The binder covers a short stretch of surface on a nucleotide modification associated domain-containing protein from Leminorella grimontii, where an extended loop leads into a β-strand. Both offer backbone groups for hydrogen bonding, interspersed with nonpolar side chains.

Target sequence: MSLASYDQPDLQPFSFPAGWYIRSNRFTTLNPEALGPSDWEKPLFLFEDIAQFEFLTNGDRWTIDVGYYPEDSPEGAFGCYLIKNVDWQEPEDEFRSRSQPEAAKKIQLWIDRISGEK

Starting design, a 75-residue minibinder: SKIVKISVIILIKTPNGIETKIIDLEVDEEVYESPEETTKEIEVDGVKLTAIIKNGVVSFKVYKGGSLSVAARIN

Predicted complex (target, then binder):
């Protein structure tokens, strides 16, 4: 992990159909579950505002919001939210996990589901 | 007169693994910070994106997708 402090892992690829907006994206393959205690002593860039993806369909605005809470903390986890029409008070779905692969999988399931709706 | 340098980092998943493509853009600082939208079209390896630049933010619209991820880095 000697280069983690200034080297960033690759961005996580997703399958995006046409029409998606990528408003911000710092969602990498970094997996908190795979880190040892010393890794947390350096910046990991696990921010609260990692990624926002957006899709407009049939008059609805869908947002996938991804953050890590609390930032850069070994006690933290990815918080993933599926938001319809800016209703942050009642997300359509939410998912919390320390596992990057689990978070990535959930996000892709949301992308696929939203892309298939009319 | 200042130039803002933007590196668009595109990761594309292929049968041979993940390929990294970097597209460098330059825009005037006035354009980068403007509330009016400026767009730049990007096509690489069968993926089509539009980079959208306004208010000091770079975002992307997907026109032809695939297994990809994209981010902008301001230099």
């Amino acid at each position: 992990m000697s280069l983690a402090s200034y080297d960033q892992p690759d961005l996580q690829p997703f399958s995006f159909p046409a029409g998606w907006y990528i408003r911000s994206n710092r969602f990498t393959t970094l997996n908190p579950e795979a880190l040892g205690p010393s890794d947390w002593e350096k910046p990991l860039f696990l921010f609260e505002d990692i990624a926002q993806f957006e899709f407009l369909t049939n008059g609805d605005r869908w947002t996938i919001d991804v953050g890590y809470y609390p930032e850069d903390s070994p006690e933290g986890a990815f918080g993933c939210y599926l938001i319809k029409n800016v209703d942050w008070q009642e997300p359509e779905d939410e998912f919390r996990s320390r596992s990057q692969p689990e978070a990535a999988k959930k996000i892709q399931l949301w992308i696929d589901r939203i892309s298939g709706e009319k | 007169s200042k130039i803002v340098k933007i590196s668009v980092i595109i990761l594309i998943k292929t049968p041979n693994g993940i390929e990294t493509k970097i597209i460098d853009l330059e825009v005037d600082e006035e354009v980068y910070e403007s509330p009016e939208e400026t767009t730049k079209e990007i096509e690489v390896d069968g993926v089509k994106l539009t980079a959208i630049i306004k208010n000091g933010v770079v975002s992307f619209k997907v026109y032809k997708g695939g297994s990809l991820s994209v981010a902008a880095r301001i230099n």

At the outset, Phe60 and Val62 in the binder's fifth strand pair with the target backbone at Gly19, Trp20 and Ile22. The binder then turns through a loop into its sixth strand, running past target Phe16, Phe14 and Leu11. All structures and outcomes here reflect a computer model's judgment of the interface, and none is an experimental measurement. Each round alters the baseline, the best design up to that point.

## Round 1: Position 61

K61W leaves the modelled interaction essentially unchanged. Tryptophan rests against target Gly19 and Tyr21 as lysine does, but lacks its hydrogen bond to Tyr21. Binder Ser59 gains a bond to the backbone of target Arg23, which may compensate. The baseline keeps lysine.

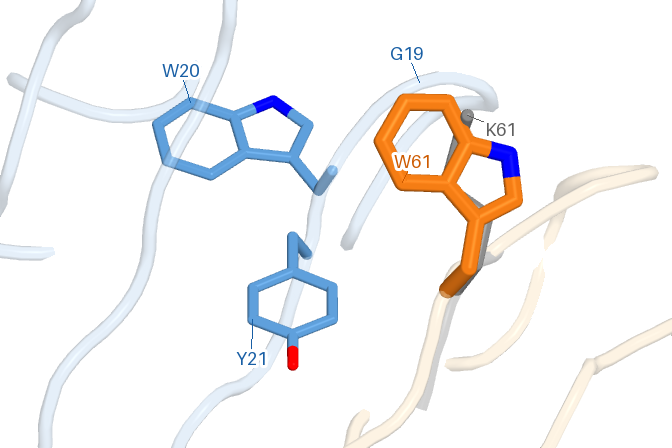
K61W beside target Gly19, Trp20 and Tyr21, with the old side chain gray, the new one orange and the target blue. In every panel, a dashed line is a polar contact in that particular model; a bond that most other predictions lack is treated as absent in the text.

## Round 2: Positions 18 and 67

With I18V+S67V, the modelled interaction gets much stronger, and both substitutions are carried forward. In the binder's loop, Ser67 only grazes the target, whereas Val67 forms a backbone hydrogen bond with target Phe16. Binder Leu68 and Ile9 gain packing against target Phe14 and Leu11, respectively, although the shortened residue 18 lets go of target Pro13. Valine's preference for an extended backbone may help align the loop, but this round does not separate the substitutions.

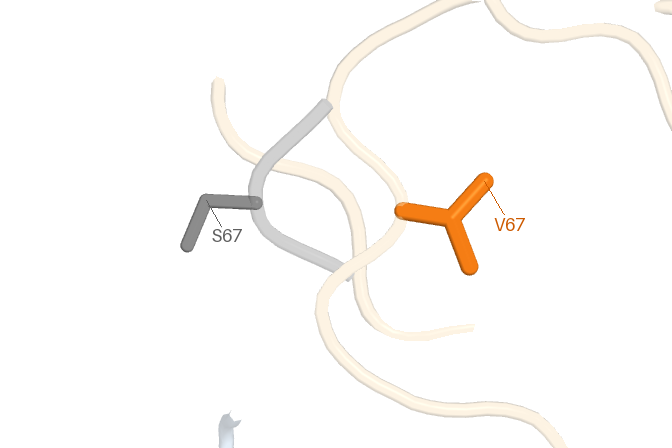
S67V, with the earlier binder superimposed on the variant's pose.

## Round 3: Positions 52, 69, 71 and 73

I52E+S69E+A71R+R73Y makes the modelled interaction far weaker. The binder settles in a different pose, losing the contact of its Ile52 with target Tyr21 and those of its sixth strand with target Gln8, Leu11 and Asn25. Long, charged side chains may fit poorly where compact, neutral ones lie against the target, though no single cause is isolated.

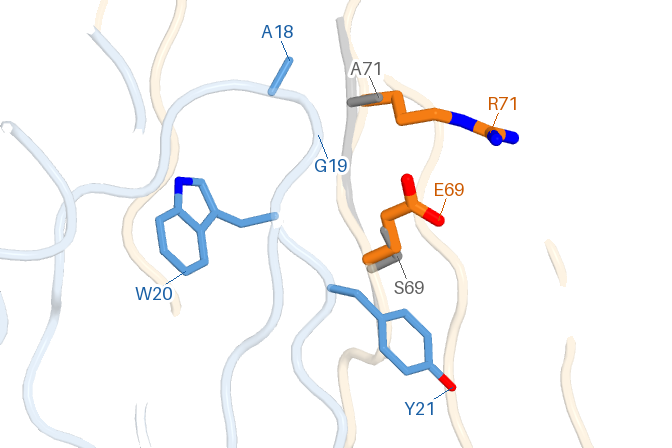
S69E and A71R near target Ala18 to Tyr21, with the two binders superimposed.

## Round 4: Positions 12, 24, 67 and 69

The modelled interaction weakens sharply with I12V+D24E+V67Y+S69Q, and the binder can no longer be placed reliably. Binder residues 12 and 24 make no lasting target contact in the baseline. Suspicion therefore falls on the added bulk at 67, beside target Phe16, and at 69, where serine touches target Leu11 and hydrogen-bonds to Asn25.

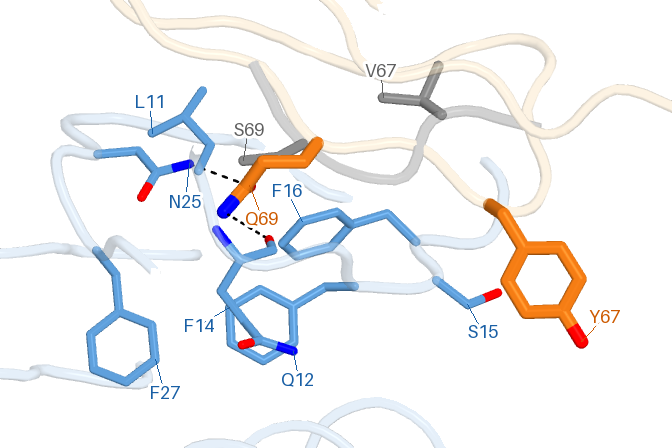
S69Q and V67Y amid target residues including Leu11, Phe16 and Asn25.

## Round 5: Positions 52 and 62

I52M+V62A yields a much weaker modelled interaction. In the baseline, Ile52 lies against target Tyr21, while Val62 touches target Ala18 and pairs with Gly19 and Trp20. The variant shifts pose and gives up these contacts. Both substitutions remove β-branched residues, which may be what steadies the binder's strands for pairing.

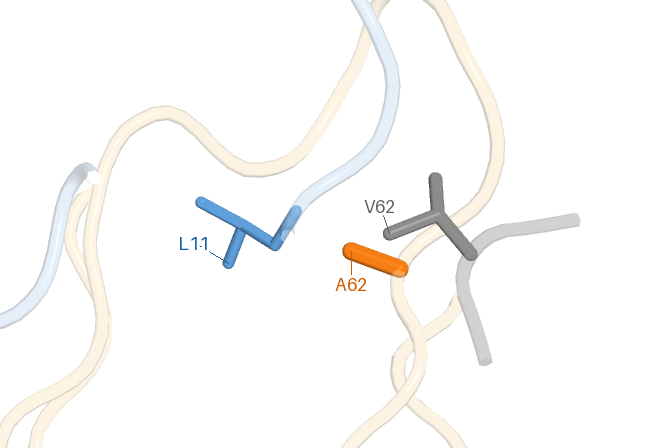
V62A near target Leu11, with the two binders superimposed.

## Round 6: Positions 58 and 70

After V58I+V70W, the modelled interaction is far weaker, and no dependable pose emerges. Binder Val70 normally nestles against target Ile22, its backbone bonded to Asn25, whereas Val58 merely brushes target Arg23. Crowding by the large indole ring is the likelier explanation, although it is not tested alone.

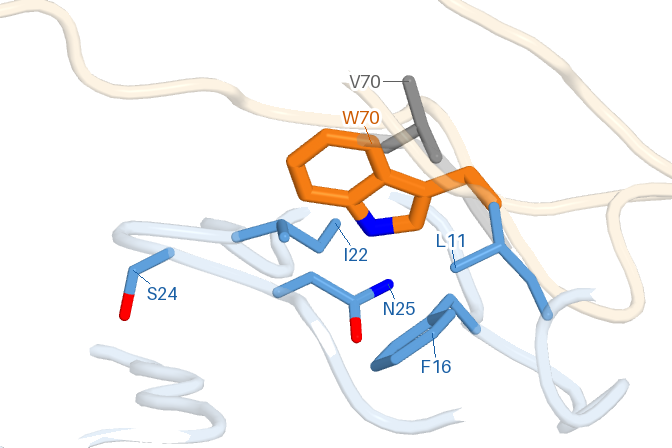
V70W overlaid on the earlier pose, near target Leu11, Phe16, Ile22 and Asn25.

## Round 7: Positions 18, 23, 30 and 66

V18I+I23V+E30D+G66E strengthens the modelled interaction and becomes the baseline. The restored Ile18 again reaches target Pro13, and Glu66 hydrogen-bonds to the hydroxyl-bearing target Ser15, where glycine has no steady contact. Nearby, binder Val62 and Val67 gain packing with target Pro17 and Phe16, respectively, and binder Gly65 pairs with target Ala18. Binder residues 23 and 30 stay clear of the target, but the gain belongs to the set as a whole.

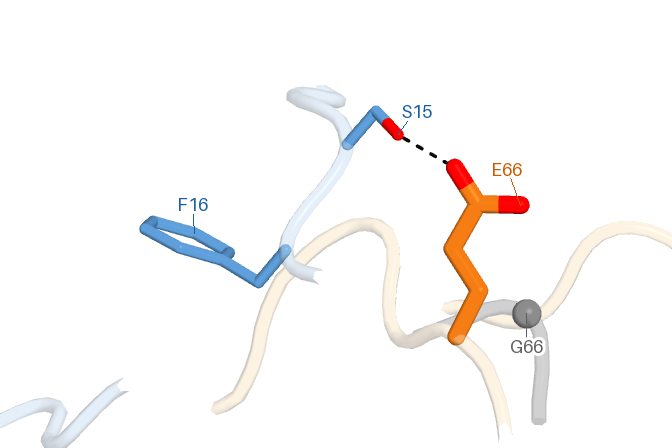
G66E beside target Ser15 and Phe16.

## Round 8: Positions 60, 61, 67 and 73

F60Y+K61R+V67Y+R73A greatly weakens the modelled interaction, leaving the pose uncertain. It enlarges binder Phe60, Lys61 and Val67, which meet target Ile22, Tyr21 and Phe16, respectively, and trims the loosely engaged Arg73. Tyr67 also appears in round 4, which suggests a poor fit without proving it.

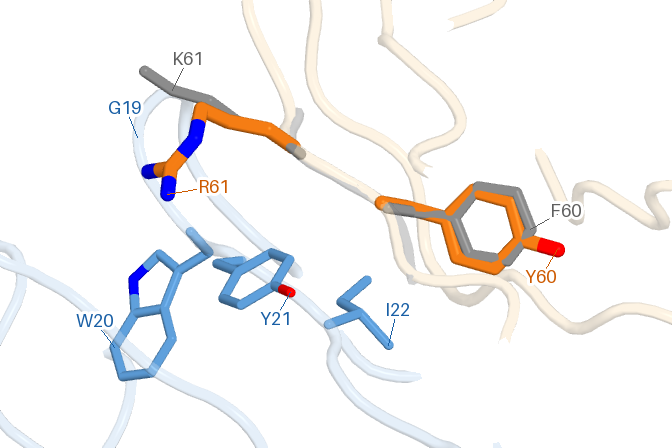
F60Y and K61R along target Gly19 to Ile22.

## Round 9: Positions 68 and 73

Under L68R+R73H, the modelled interaction becomes much weaker, with no trustworthy placement of the binder. Its Leu68 normally covers target Pro13 and Phe14 and pairs with the Phe14 backbone. A charged arginine is a poor match for those nonpolar rings, and probably matters more than the change at the peripheral residue 73.

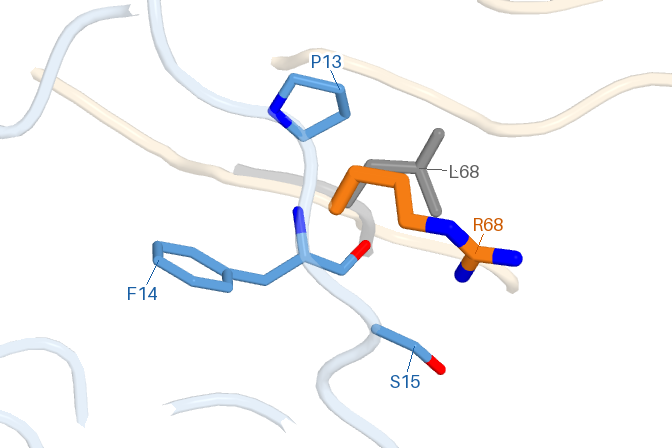
L68R overlaid on the earlier pose, beside target Pro13, Phe14 and Ser15.

## Round 10: Position 67

V67S alone makes the modelled interaction far weaker. Serine preserves the backbone hydrogen bond to target Phe16 but loses valine's packing against that residue. The side chain therefore matters in its own right, probably through nonpolar contact and a preference for extended geometry. The baseline retains Val67.

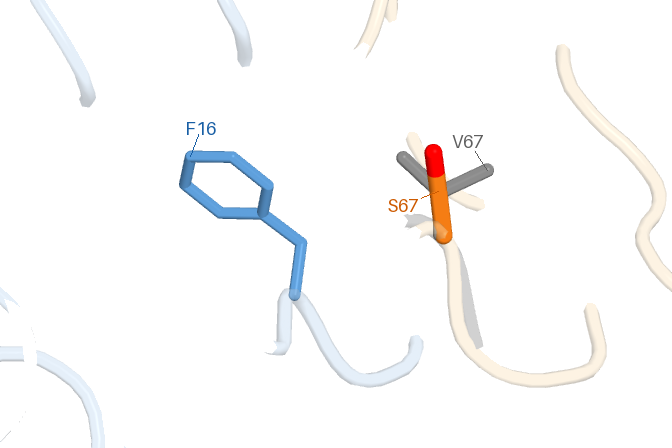
V67S beside target Phe16.

## Round 11: Positions 66 and 67

A much weaker modelled interaction follows E66D+V67R, and the pose is too uncertain to assign contacts. Aspartate may be too short to reproduce the bond from binder Glu66 to target Ser15. Arginine, meanwhile, brings length and charge to the spot where valine meets target Phe16.

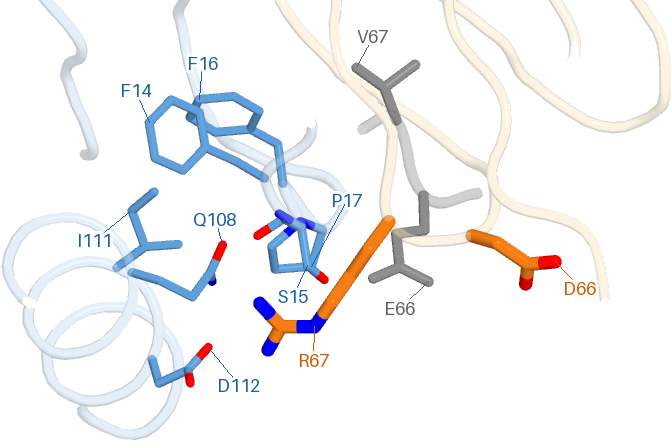
E66D and V67R overlaid on the earlier pose, near target residues including Ser15, Phe16 and Asp112.

## Round 12: Position 63

The modelled interaction gets stronger with Y63E, which joins the baseline. At this position in the binder's fifth strand, tyrosine and glutamate both only skim target Ala18, so the contacts do not explain the gain.

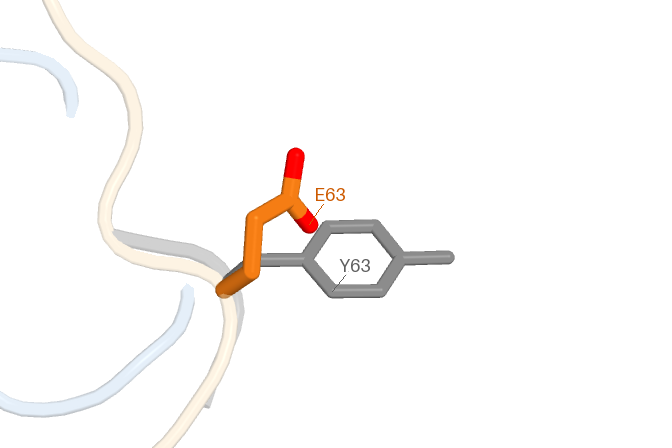
Y63E on the binder.

## Round 13: Positions 63 and 69

E63F+S69T weakens the modelled interaction by a wide margin. Phe63 hardly meets target Ala18, and Thr69 keeps serine's contacts with target Leu11 and Asn25. The losses lie elsewhere: binder Ile9 and Leu11 leave target Leu11, and binder Ile18 leaves target Pro13, although binder Ser59 picks up target Tyr21. Threonine's extra methyl may nudge the sheet away, but the removal of the favorable Glu63 could also contribute.

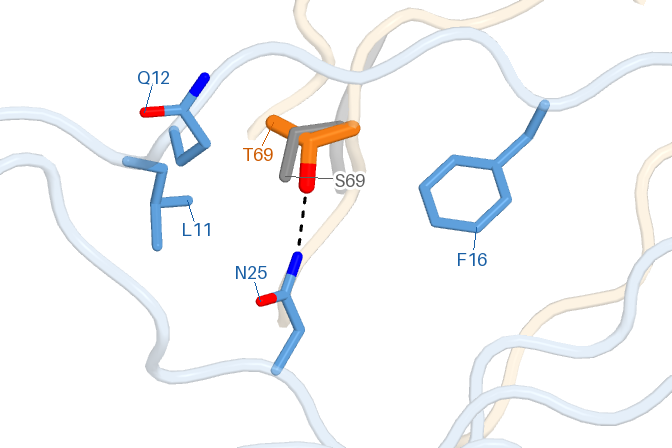
S69T among target Leu11, Gln12, Phe16 and Asn25.

## Round 14: Positions 60 and 71

With F60R+A71G, the modelled interaction gets weaker. Arg60 maintains the pairing with target Ile22 and adds a hydrogen bond to the Arg23 backbone, but Gly71 lacks the methyl that rests on target Leu11. Binder Ile9 and Ser59 also lose their packing, and Gly65 its backbone bond. The added bond apparently cannot offset these losses.

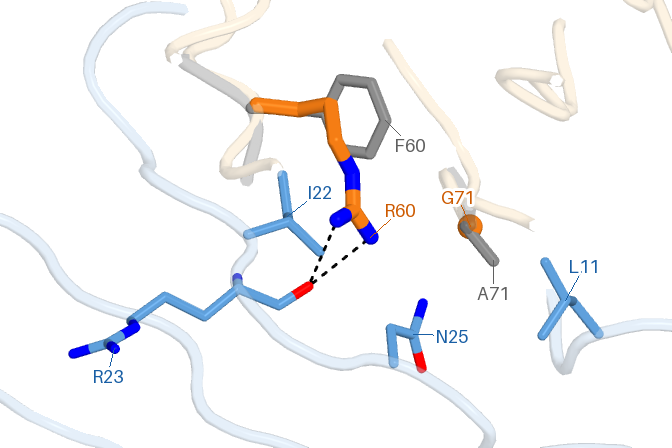
F60R and A71G with target Leu11, Ile22, Arg23 and Asn25.

## Round 15: Positions 52 and 59

I52Y+S59D has no appreciable effect on the modelled interaction, and the baseline stands. Tyr52 lies against target Tyr21 as isoleucine does. Asp59 adds a salt bridge to target Arg23 and a hydrogen bond to the backbone of target Ser24. The cost of stripping water from the charged groups may cancel their benefit.

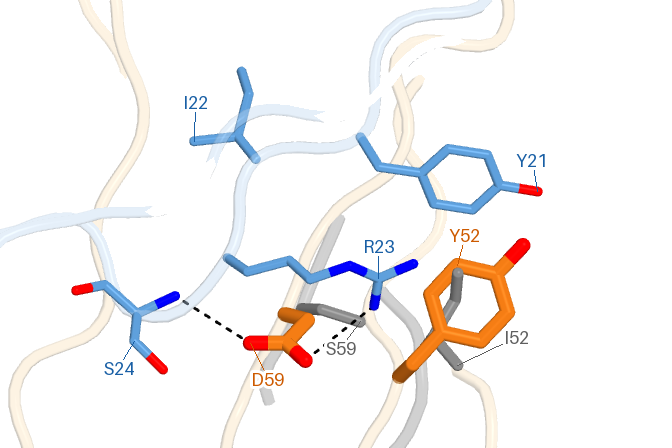
I52Y and S59D along target Tyr21 to Ser24.

## Round 16: Positions 66 and 67

E66D+V67D leaves the modelled interaction far weaker. Asp66 loses the hydrogen bond to target Ser15, and Asp67 takes up that partner in place of target Phe16. Binder Leu68 no longer covers target Pro13 and Phe14, while binder Ser69 slips from target Leu11 to Pro13. The paired aspartates appear to pull this segment out of register.

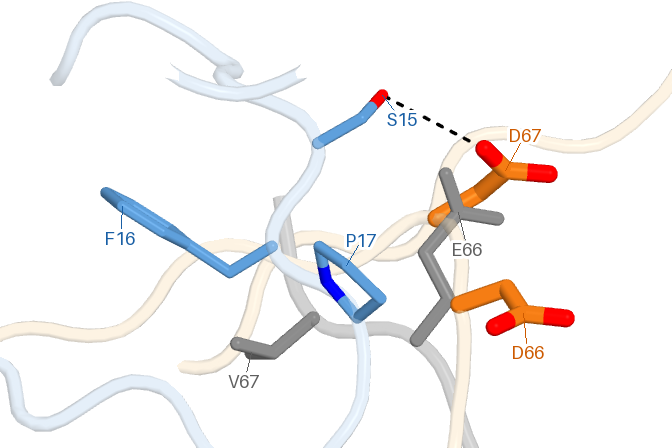
E66D and V67D beside target Ser15, Phe16 and Pro17.

## The resulting design

The best design is the baseline from round 12, carrying I23V+E30D+Y63E+G66E+S67V. Its interface is confidently predicted, and its modelled interaction is much stronger than that of the starting design.

Final sequence: SKIVKISVIILIKTPNGIETKIVDLEVDEDVYESPEETTKEIEVDGVKLTAIIKNGVVSFKVEKGEVLSVAARIN

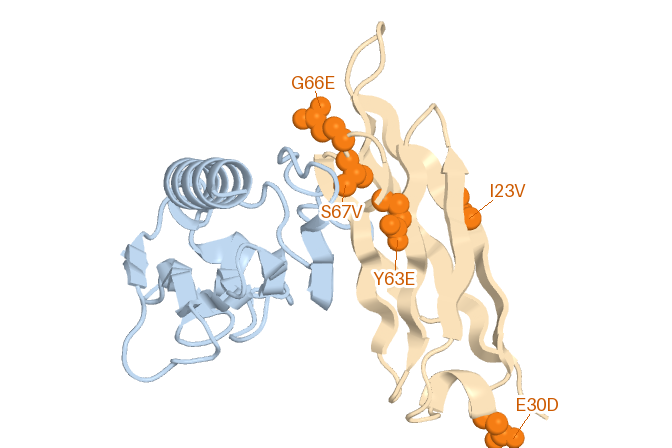
The final complex, with the target pale blue, the binder pale orange and the side chains that differ from the start as orange spheres.

## What the target asks of a binder

The predictions favor backbone pairing on two fronts: binder residues 60 and 62 along the target's strand, and 65, 67 and 68 along its loop. The clearest side-chain preference is for valine at 67, compact and nonpolar against target Phe16. Glutamate is also preferred to tyrosine at 63, for reasons that remain unclear.

Evidence from combined substitutions is less direct. It supports Glu66 reaching target Ser15, a hydrophobic Leu68 over target Pro13 and Phe14, β-branched valines at 62 and 70, and the small Ser69 and Ala71 beside target Leu11. There is more latitude around target Tyr21, where binder positions 52 and 61 accept aromatic rings.

The predictions disfavor variants that put bulk or charge into binder positions 67 to 71, or strip their nonpolar contacts. Extra hydrogen bonds and salt bridges do not by themselves ensure a stronger modelled interaction, especially when close packing along the target's loop is lost.